User: How can a small protein grip a surface that mixes charged side chains, greasy ones and exposed loop backbone? My target is a phage gp6-like head-tail connector protein from Pseudomonadota, and my design is an 88-residue minibinder.

Target: MPTPTLEQAKLHLRVDFDADDTLITSLLAAAVESASNYLGRPIPWPRLDSDGEPVLDQDGEPIEEPVPESVNAAIKLELGALYANREPGAPVSSSAFRALLMPYRIGIGV

Starting binder: SLLGSGPNIIIPYPKDKRARRRVRRILRRVVRRFNAELRREGLPEAEVNFMPWPEKDGRREIRFFIVGLSAAQIERLREEIERALAAQ

The two are predicted to dock like this:
Amino acid sequence: MPTPTLEQAKLHLRVDFDADDTLITSLLAAAVESASNYLGRPIPWPRLDSDGEPVLDQDGEPIEEPVPESVNAAIKLELGALYANREPGAPVSSSAFRALLMPYRIGIGV
Amino acid sequence: SLLGSGPNIIIPYPKDKRARRRVRRILRRVVRRFNAELRREGLPEAEVNFMPWPEKDGRREIRFFIVGLSAAQIERLREEIERALAAQ
């Protein structure tokens, strides 16, 4: 699954107008970046071999892991918080945000 | 800990596969030595994770995400990494 699109973001926010599209796009990018920084991974992340190099498909492109549903839920949760509190000094990530991401954090399971 | 604030250290990552493997080996060694130094100083070990990042604007890099170090300790680690890479 890819990261959320603008239209999926608007559906999550229950926004049915276009006036905030630029704002929502930037907040969505910020939400993805926040999740990525918590995970210590790019989102989507490539499948890695034992040497830590991307596994390539037949076209020489990195094979990306599908973004887990909980990671996308965390992105939407953070987006919702950012959109609701878009004033300067808005709150940072919540315990629910971190709980959704923790299983996929780099270094887990080793 | 303030995870989610961005990578703590960013290192260039070579294009050549053998060079990339050498860099990763060096980074693992430096992190082990740094944590051993922390232990000798009576300090807790740091959680130091690093990951290759997708190429952007022709640049390949490794990004470090660190929990348990102060800003001064992160600078010390950065200097040790730079020295180790320069010596190889």

Expert: It has to pair charges, cover hydrophobic surface and replace the hydrogen bonds of the water it displaces. No experiments stand behind the structures or outcomes here; all are predictions.

Initially, Arg20 and Arg24 on the binder's first helix form salt bridges with target Glu53. On its second strand, Glu47 pairs with target Arg105, and Trp53 lies against target Gly40, Arg41 and Pro42. Leu3, in its N-terminal loop, rests on target Tyr38 and Arg105.

User: I need a binder at least as good as the start. Does the R24I, P52T mutant clear that bar?

Expert: No, it is predicted to fall short. Isoleucine cannot reproduce binder Arg24's salt bridge or its hydrogen bond to the backbone of target Asp51, while Pro52, on the binder's second strand, only grazes target Gly52. The mutant cannot be placed reliably, so blaming the lost arginine is an inference.

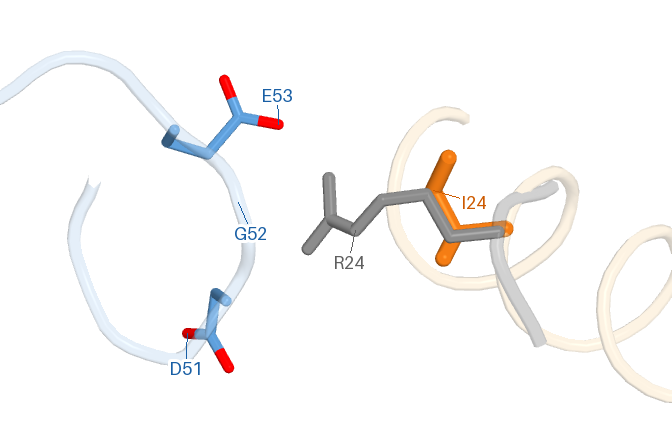
R24I laid onto the earlier pose, with the old side chain gray, the new one orange, and target Asp51, Gly52 and Glu53 blue. Here and below, any dashes link polar atoms that lie close in one sampled model; the description keeps to bonds found in a majority of the models.

User: Does S5P weaken or strengthen binding?

Expert: It strengthens predicted binding, and becomes the running best. Either loop residue merely brushes target Asn37, so proline may help by stiffening the loop. Elsewhere, binder Lys17 reaches target Glu53 and binder Arg24 pairs with target Asp51, while binder Tyr13 loses its hydrogen bond to Glu53.

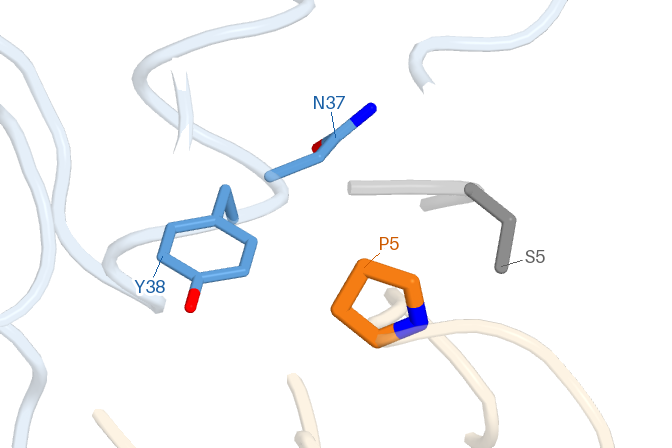
S5P near target Asn37 and Tyr38, with the old binder laid onto the new pose.

User: Is the G4E, F50M mutant worse than the running best?

Expert: No, it is predicted to be far better, and both substitutions stay. Where glycine has no steady contact, the loop's Glu4 hydrogen-bonds through its backbone to target Ser34 and Asn37, leans on target Tyr38 and Phe97, and pairs with target Arg98. The pose shifts, bringing binder Leu3 onto target Leu82. Strand position 50 only skims target Ile106 either way, but its contribution cannot be separated.

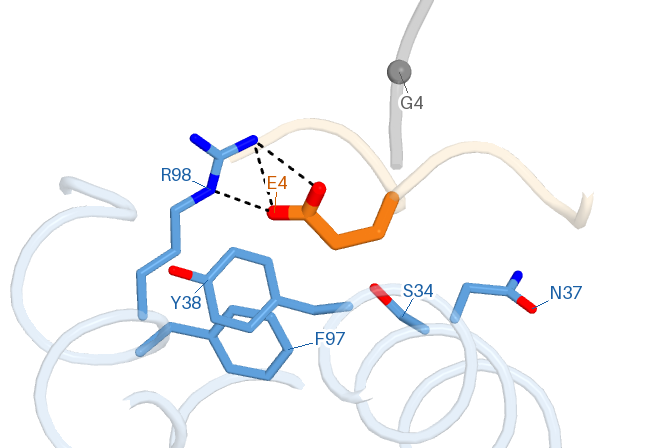
G4E among target Ser34, Asn37, Tyr38, Phe97 and Arg98, with the old binder laid onto the new pose.

User: If G6S and K17N were made, would binding suffer?

Expert: Yes, predicted binding suffers badly, and no dependable pose emerges. Binder Gly6 hardly meets target Asn37, but may permit a loop shape that serine resists. On the helix, asparagine removes a positive charge beside target Glu53. Either could matter.

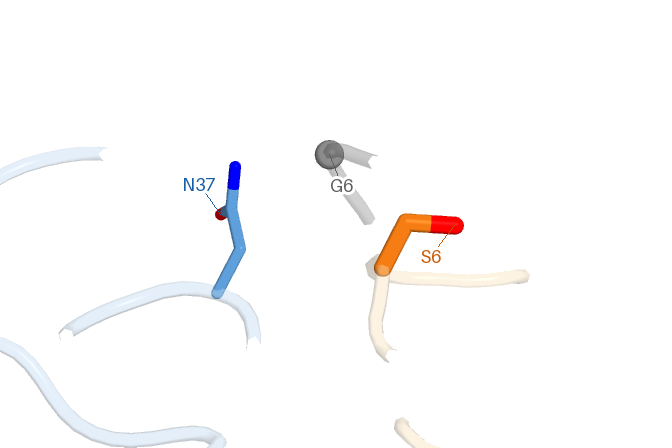
G6S beside target Asn37.

User: Does P5D with W53D at least match the running best?

Expert: No, it is predicted to fall far short, with its placement uncertain. The binder loses its helpful loop proline and the broad ring covering target Gly40, Arg41 and Pro42. A small, charged aspartate probably covers that patch poorly.

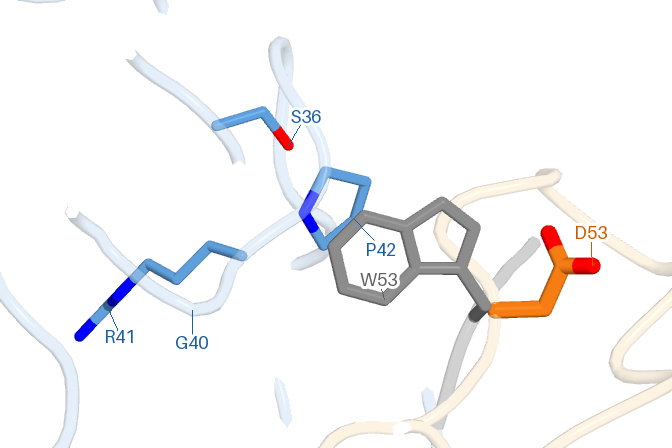
W53D laid onto the earlier pose, near target Gly40, Arg41 and Pro42.

User: Do P5S and R21Y weaken or strengthen binding?

Expert: They greatly weaken modelled binding. Arg21, on the binder's helix, forms a salt bridge with target Asp51, whereas tyrosine just rests against it. The pose shifts, and the binder's loop loses contacts with target Leu82 and Ser34. Both the missing charge and a looser loop are plausible causes.

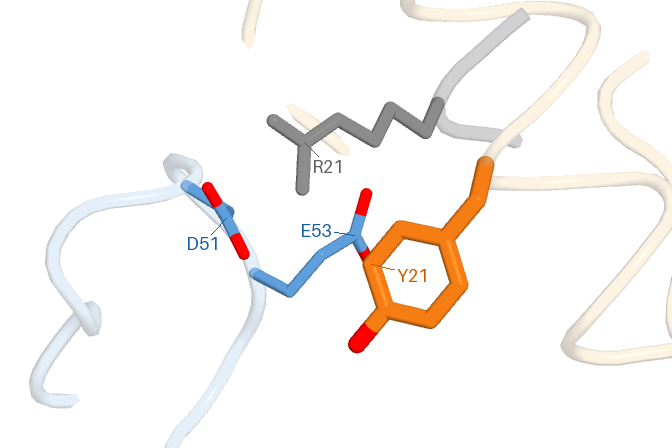
R21Y beside target Asp51 and Glu53.

User: Is the L3V, W53F mutant a worse binder?

Expert: Yes, far worse in the prediction. The shorter Val3 in the binder's loop no longer reaches target Leu82, and phenylalanine on the strand keeps target Arg41 and Pro42 but loses Gly40. In the shifted pose, binder Glu4 also loses its backbone hydrogen bonds. Size seems to matter as well as hydrophobicity.

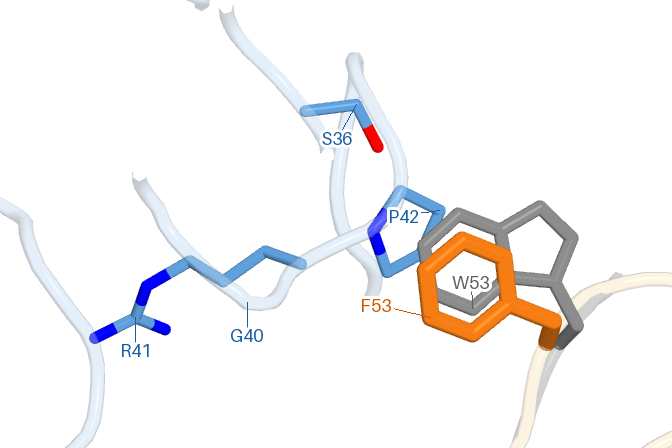
W53F against target Gly40, Arg41 and Pro42.

User: Would binding suffer with P52Q and V67A?

Expert: No, predicted binding improves, and both are carried forward. Where proline makes only glancing contact, binder Gln52 lies against target Leu48 and hydrogen-bonds to the backbone of target Gly52 and Val110. Position 67, on the binder's third strand, has no steady contact either way, so the long amide is the likelier, though unproven, cause.

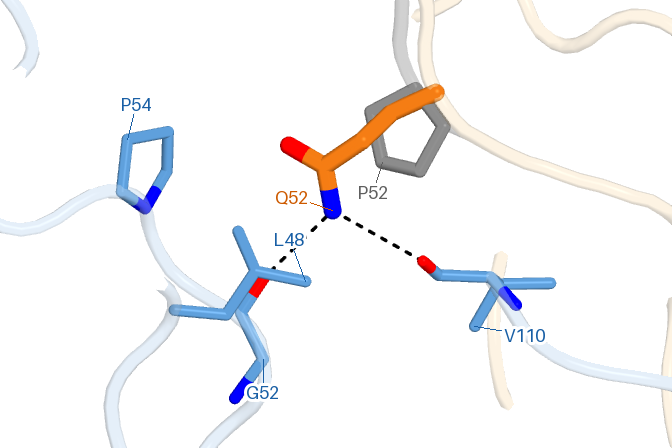
P52Q among target Leu48, Gly52, Pro54 and Val110.

User: Does the N35Q, M51G mutant clear the new bar?

Expert: Yes, it is predicted to surpass it, and both substitutions stay. Helix position 35 makes no steady contact. On the strand, glycine gives up methionine's contacts with target Gly109 and Val110 and only brushes Gly40, yet binder Arg28 and Val31 now settle on target Ile108. Removing bulk may let the target's tail fit against the helix.

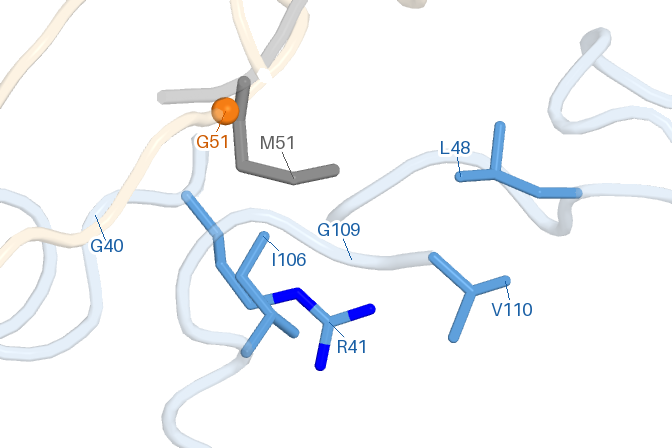
M51G near target Gly40, Ile106, Gly109 and Val110.

User: Do R24S and F65L strengthen binding or weaken it?

Expert: They weaken predicted binding sharply, leaving no trustworthy pose. Serine lacks the reach and charge that binder Arg24 offers target Asp51 and Glu53. Leucine removes the third strand's aromatic face from target Asn37 and Gly40. Both losses could contribute.

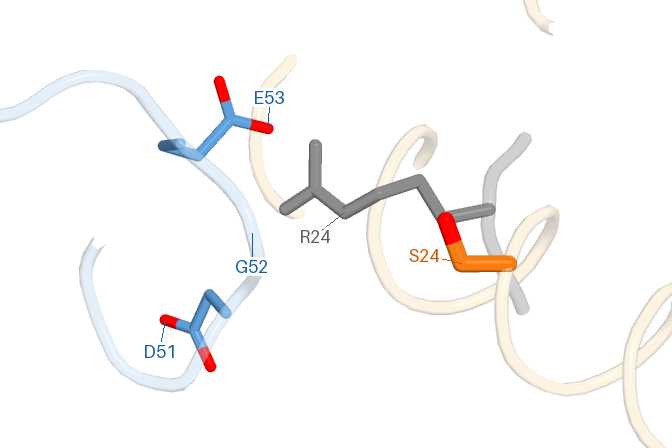
R24S beside target Asp51, Gly52 and Glu53.

User: Is R20K with N49S worse than the running best?

Expert: Yes, it is computed to be much worse. Lysine preserves the helix's salt bridge to target Glu53, but serine loses binder Asn49's hydrogen bonds to the backbone of target Ile106 and Gly107. That suggests serine is too short for this strand position, although contacts also change elsewhere.

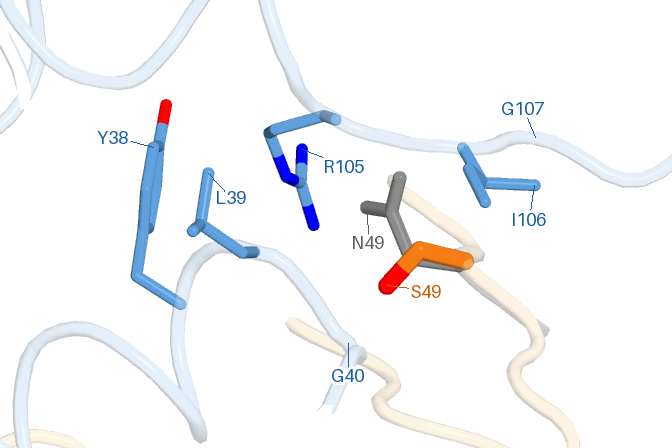
N49S near target Arg105, Ile106 and Gly107.

User: If R24N and R28N were made, would binding suffer?

Expert: Yes, a large loss is predicted, and the pose is unresolved. Binder Arg24 holds the target's acidic loop, while binder Arg28 lies along target Ile108 and Val110 and hydrogen-bonds to the latter's backbone. Short, neutral asparagines probably do neither job.

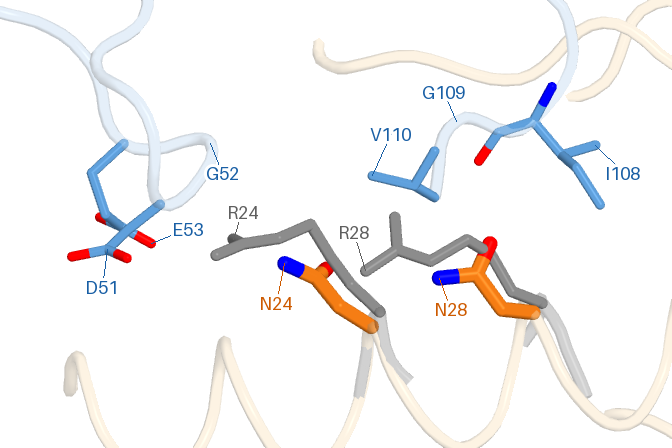
R24N and R28N laid onto the earlier pose, near target Asp51, Glu53, Ile108 and Val110.

User: Is the P7K, R32E mutant at least as good as the running best?

Expert: No, it is expected to fall far short, and cannot be placed with confidence. Arg32, on the binder's helix, touches target Ile108 and hydrogen-bonds to the backbone of target Gly109, a bond glutamate could not donate. Binder Pro7 scarcely meets target Asn37, but may shape the loop.

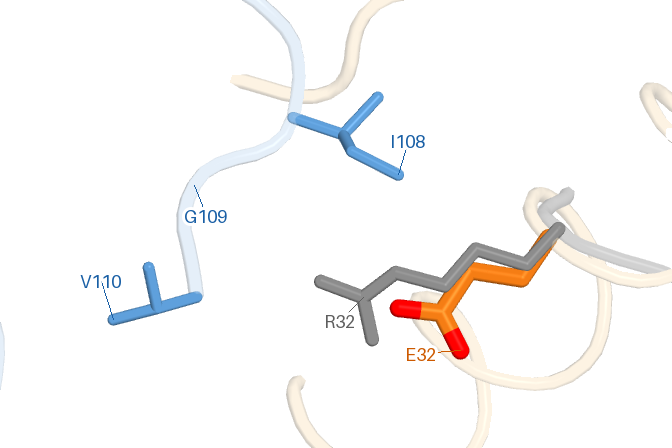
R32E laid onto the earlier pose, near target Ile108, Gly109 and Val110.

User: Which way do K17E and G51P move binding?

Expert: They weaken it greatly in the prediction, with no reliable structure to inspect. Glutamate on the helix may repel target Glu53, which lysine touches. Proline removes a backbone hydrogen-bond donor and could distort the binder's strand near target Gly40 and Ile106.

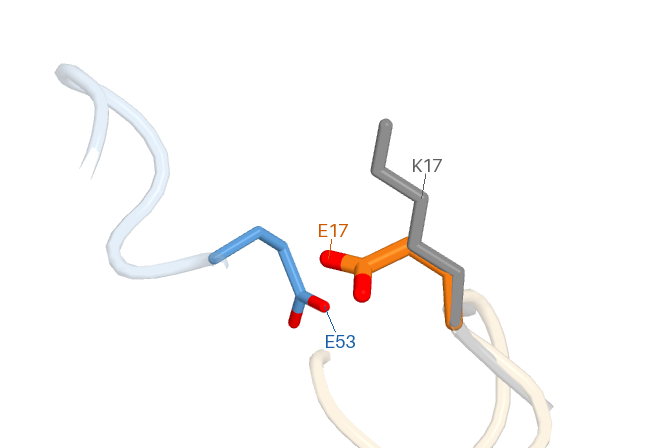
K17E laid onto the earlier pose, beside target Glu53.

User: Is the E47M mutant worse at binding?

Expert: Yes, it is predicted to be far worse. The strand's salt bridge to target Arg105 dwindles to a faint touch, and binder Asn49 loses its hydrogen bond to target Gly107. This lone substitution isolates the position, and suggests that the charge pair also steadies neighboring contacts.

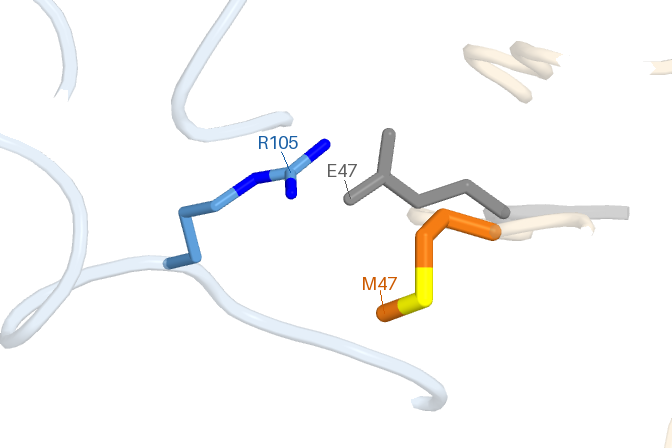
E47M beside target Arg105.

User: Would L2M with R20E hurt binding?

Expert: Yes, modelled binding drops steeply. Leu2, in the binder's loop, nestles against target Asn85 and Val92, whereas methionine only skims target Glu78 and Val92. Reversing the charge at helix position 20 removes its salt bridge to target Glu53 and probably adds repulsion.

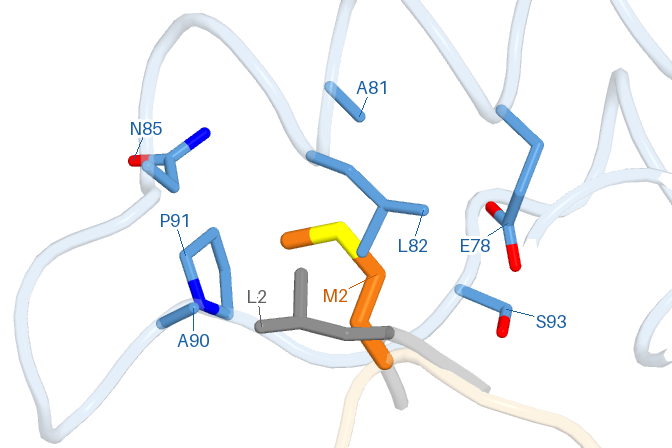
L2M near target Glu78, Leu82 and Asn85.

User: Does K17G with V48I meet the standard of the running best?

Expert: No, it falls short in the prediction. Glycine keeps little of lysine's contact with target Glu53 and may loosen the helix. On the strand, isoleucine touches target Ile108 less than valine does, perhaps because it fits awkwardly. Binder Arg28 and Arg32 also lose some contact with the target's tail.

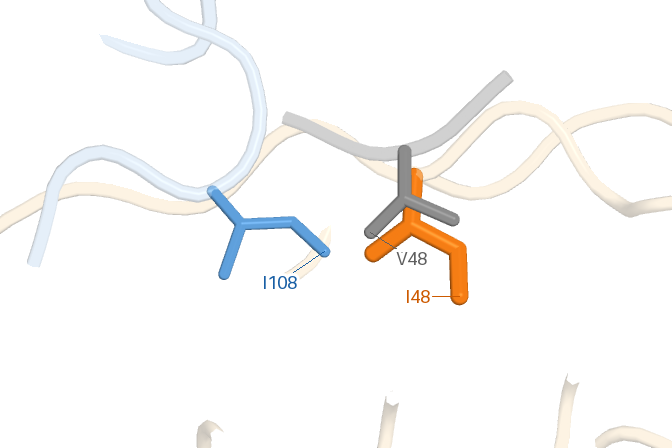
V48I beside target Ile108.

User: Do E4S and M50F weaken or strengthen binding?

Expert: They weaken predicted binding greatly. In the loop, serine hydrogen-bonds to target Ser34 and Asn37 but loses target Phe97 and Arg98. On the strand, phenylalanine still meets target Ile108 but lacks the backbone hydrogen bond that binder Met50 now makes with target Gly107. Either loss could be responsible.

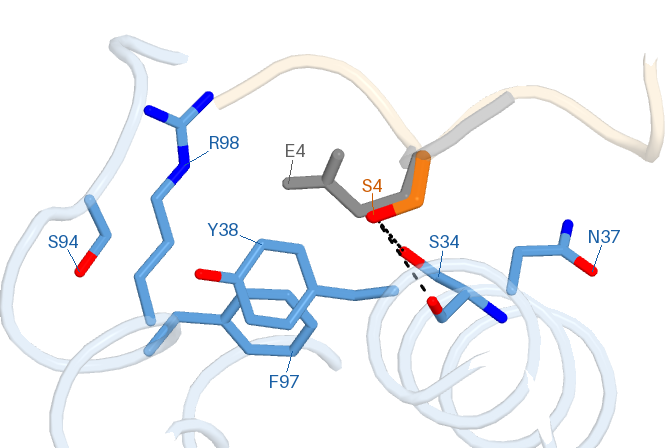
E4S among target Ser34, Asn37, Tyr38, Phe97 and Arg98.

User: Is the E4N, N49H mutant worse than the running best?

Expert: Yes, its predicted binding is worse. Binder Asn4 hydrogen-bonds to target Ser34 and Ser93 but, like serine, misses target Phe97 and Arg98. Binder His49 gains a hydrogen bond to target Arg105 and keeps the one to Ile106, but loses Gly107. The new bonds apparently do not repay the losses.

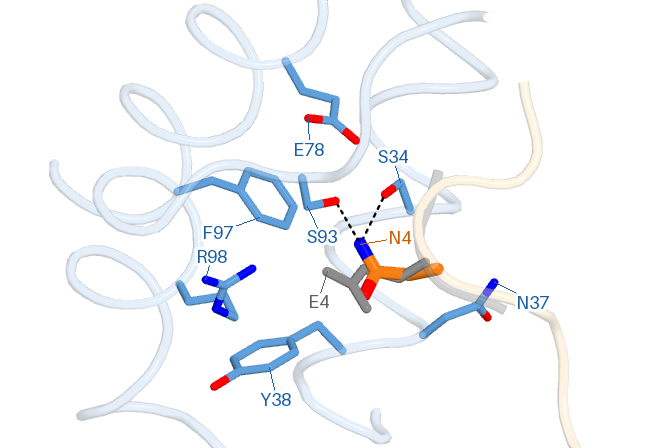
E4N among target Ser34, Asn37, Ser93, Phe97 and Arg98.

User: Which design is best overall, and what does this target want?

Expert: The best carries G4E, S5P, N35Q, F50M, M51G, P52Q and V67A. It is predicted to bind far better than the start, with a confidently modelled interface.

Final binder: SLLEPGPNIIIPYPKDKRARRRVRRILRRVVRRFQAELRREGLPEAEVNMGQWPEKDGRREIRFFIAGLSAAQIERLREEIERALAAQ

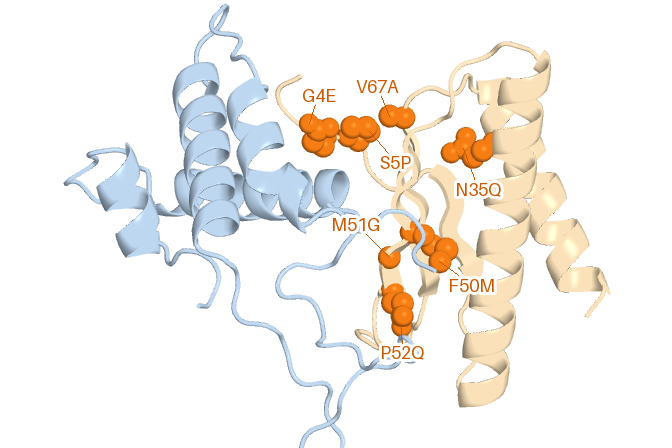
The final complex, with the target pale blue, the binder pale orange and side chains that differ from the start as orange spheres.

In the binder's N-terminal loop, the predictions favor leucines at 2 and 3 against target Val92 and Leu82, glutamate at 4 reaching target Phe97 and Arg98, and proline at 5. On its helix, they favor long, positive side chains: Lys17, Arg20, Arg21 and Arg24 facing target Asp51 and Glu53, and the binder's Arg28 and Arg32 along the target's tail.

On the binder's second strand, they favor Glu47 for target Arg105, valine at 48 and methionine at 50 for target Ile108, amides at 49 and 52 for exposed backbone, and glycine at 51. Binder Trp53 and, on the next strand, Phe65 supply aromatic cover around target Gly40.

They disfavor removing or reversing those charges, shortening the contacting hydrophobic or amide side chains, and putting proline at 51. Only Pro5 and Glu47 are isolated by single substitutions; the other preferences are inferred from paired changes and their contacts.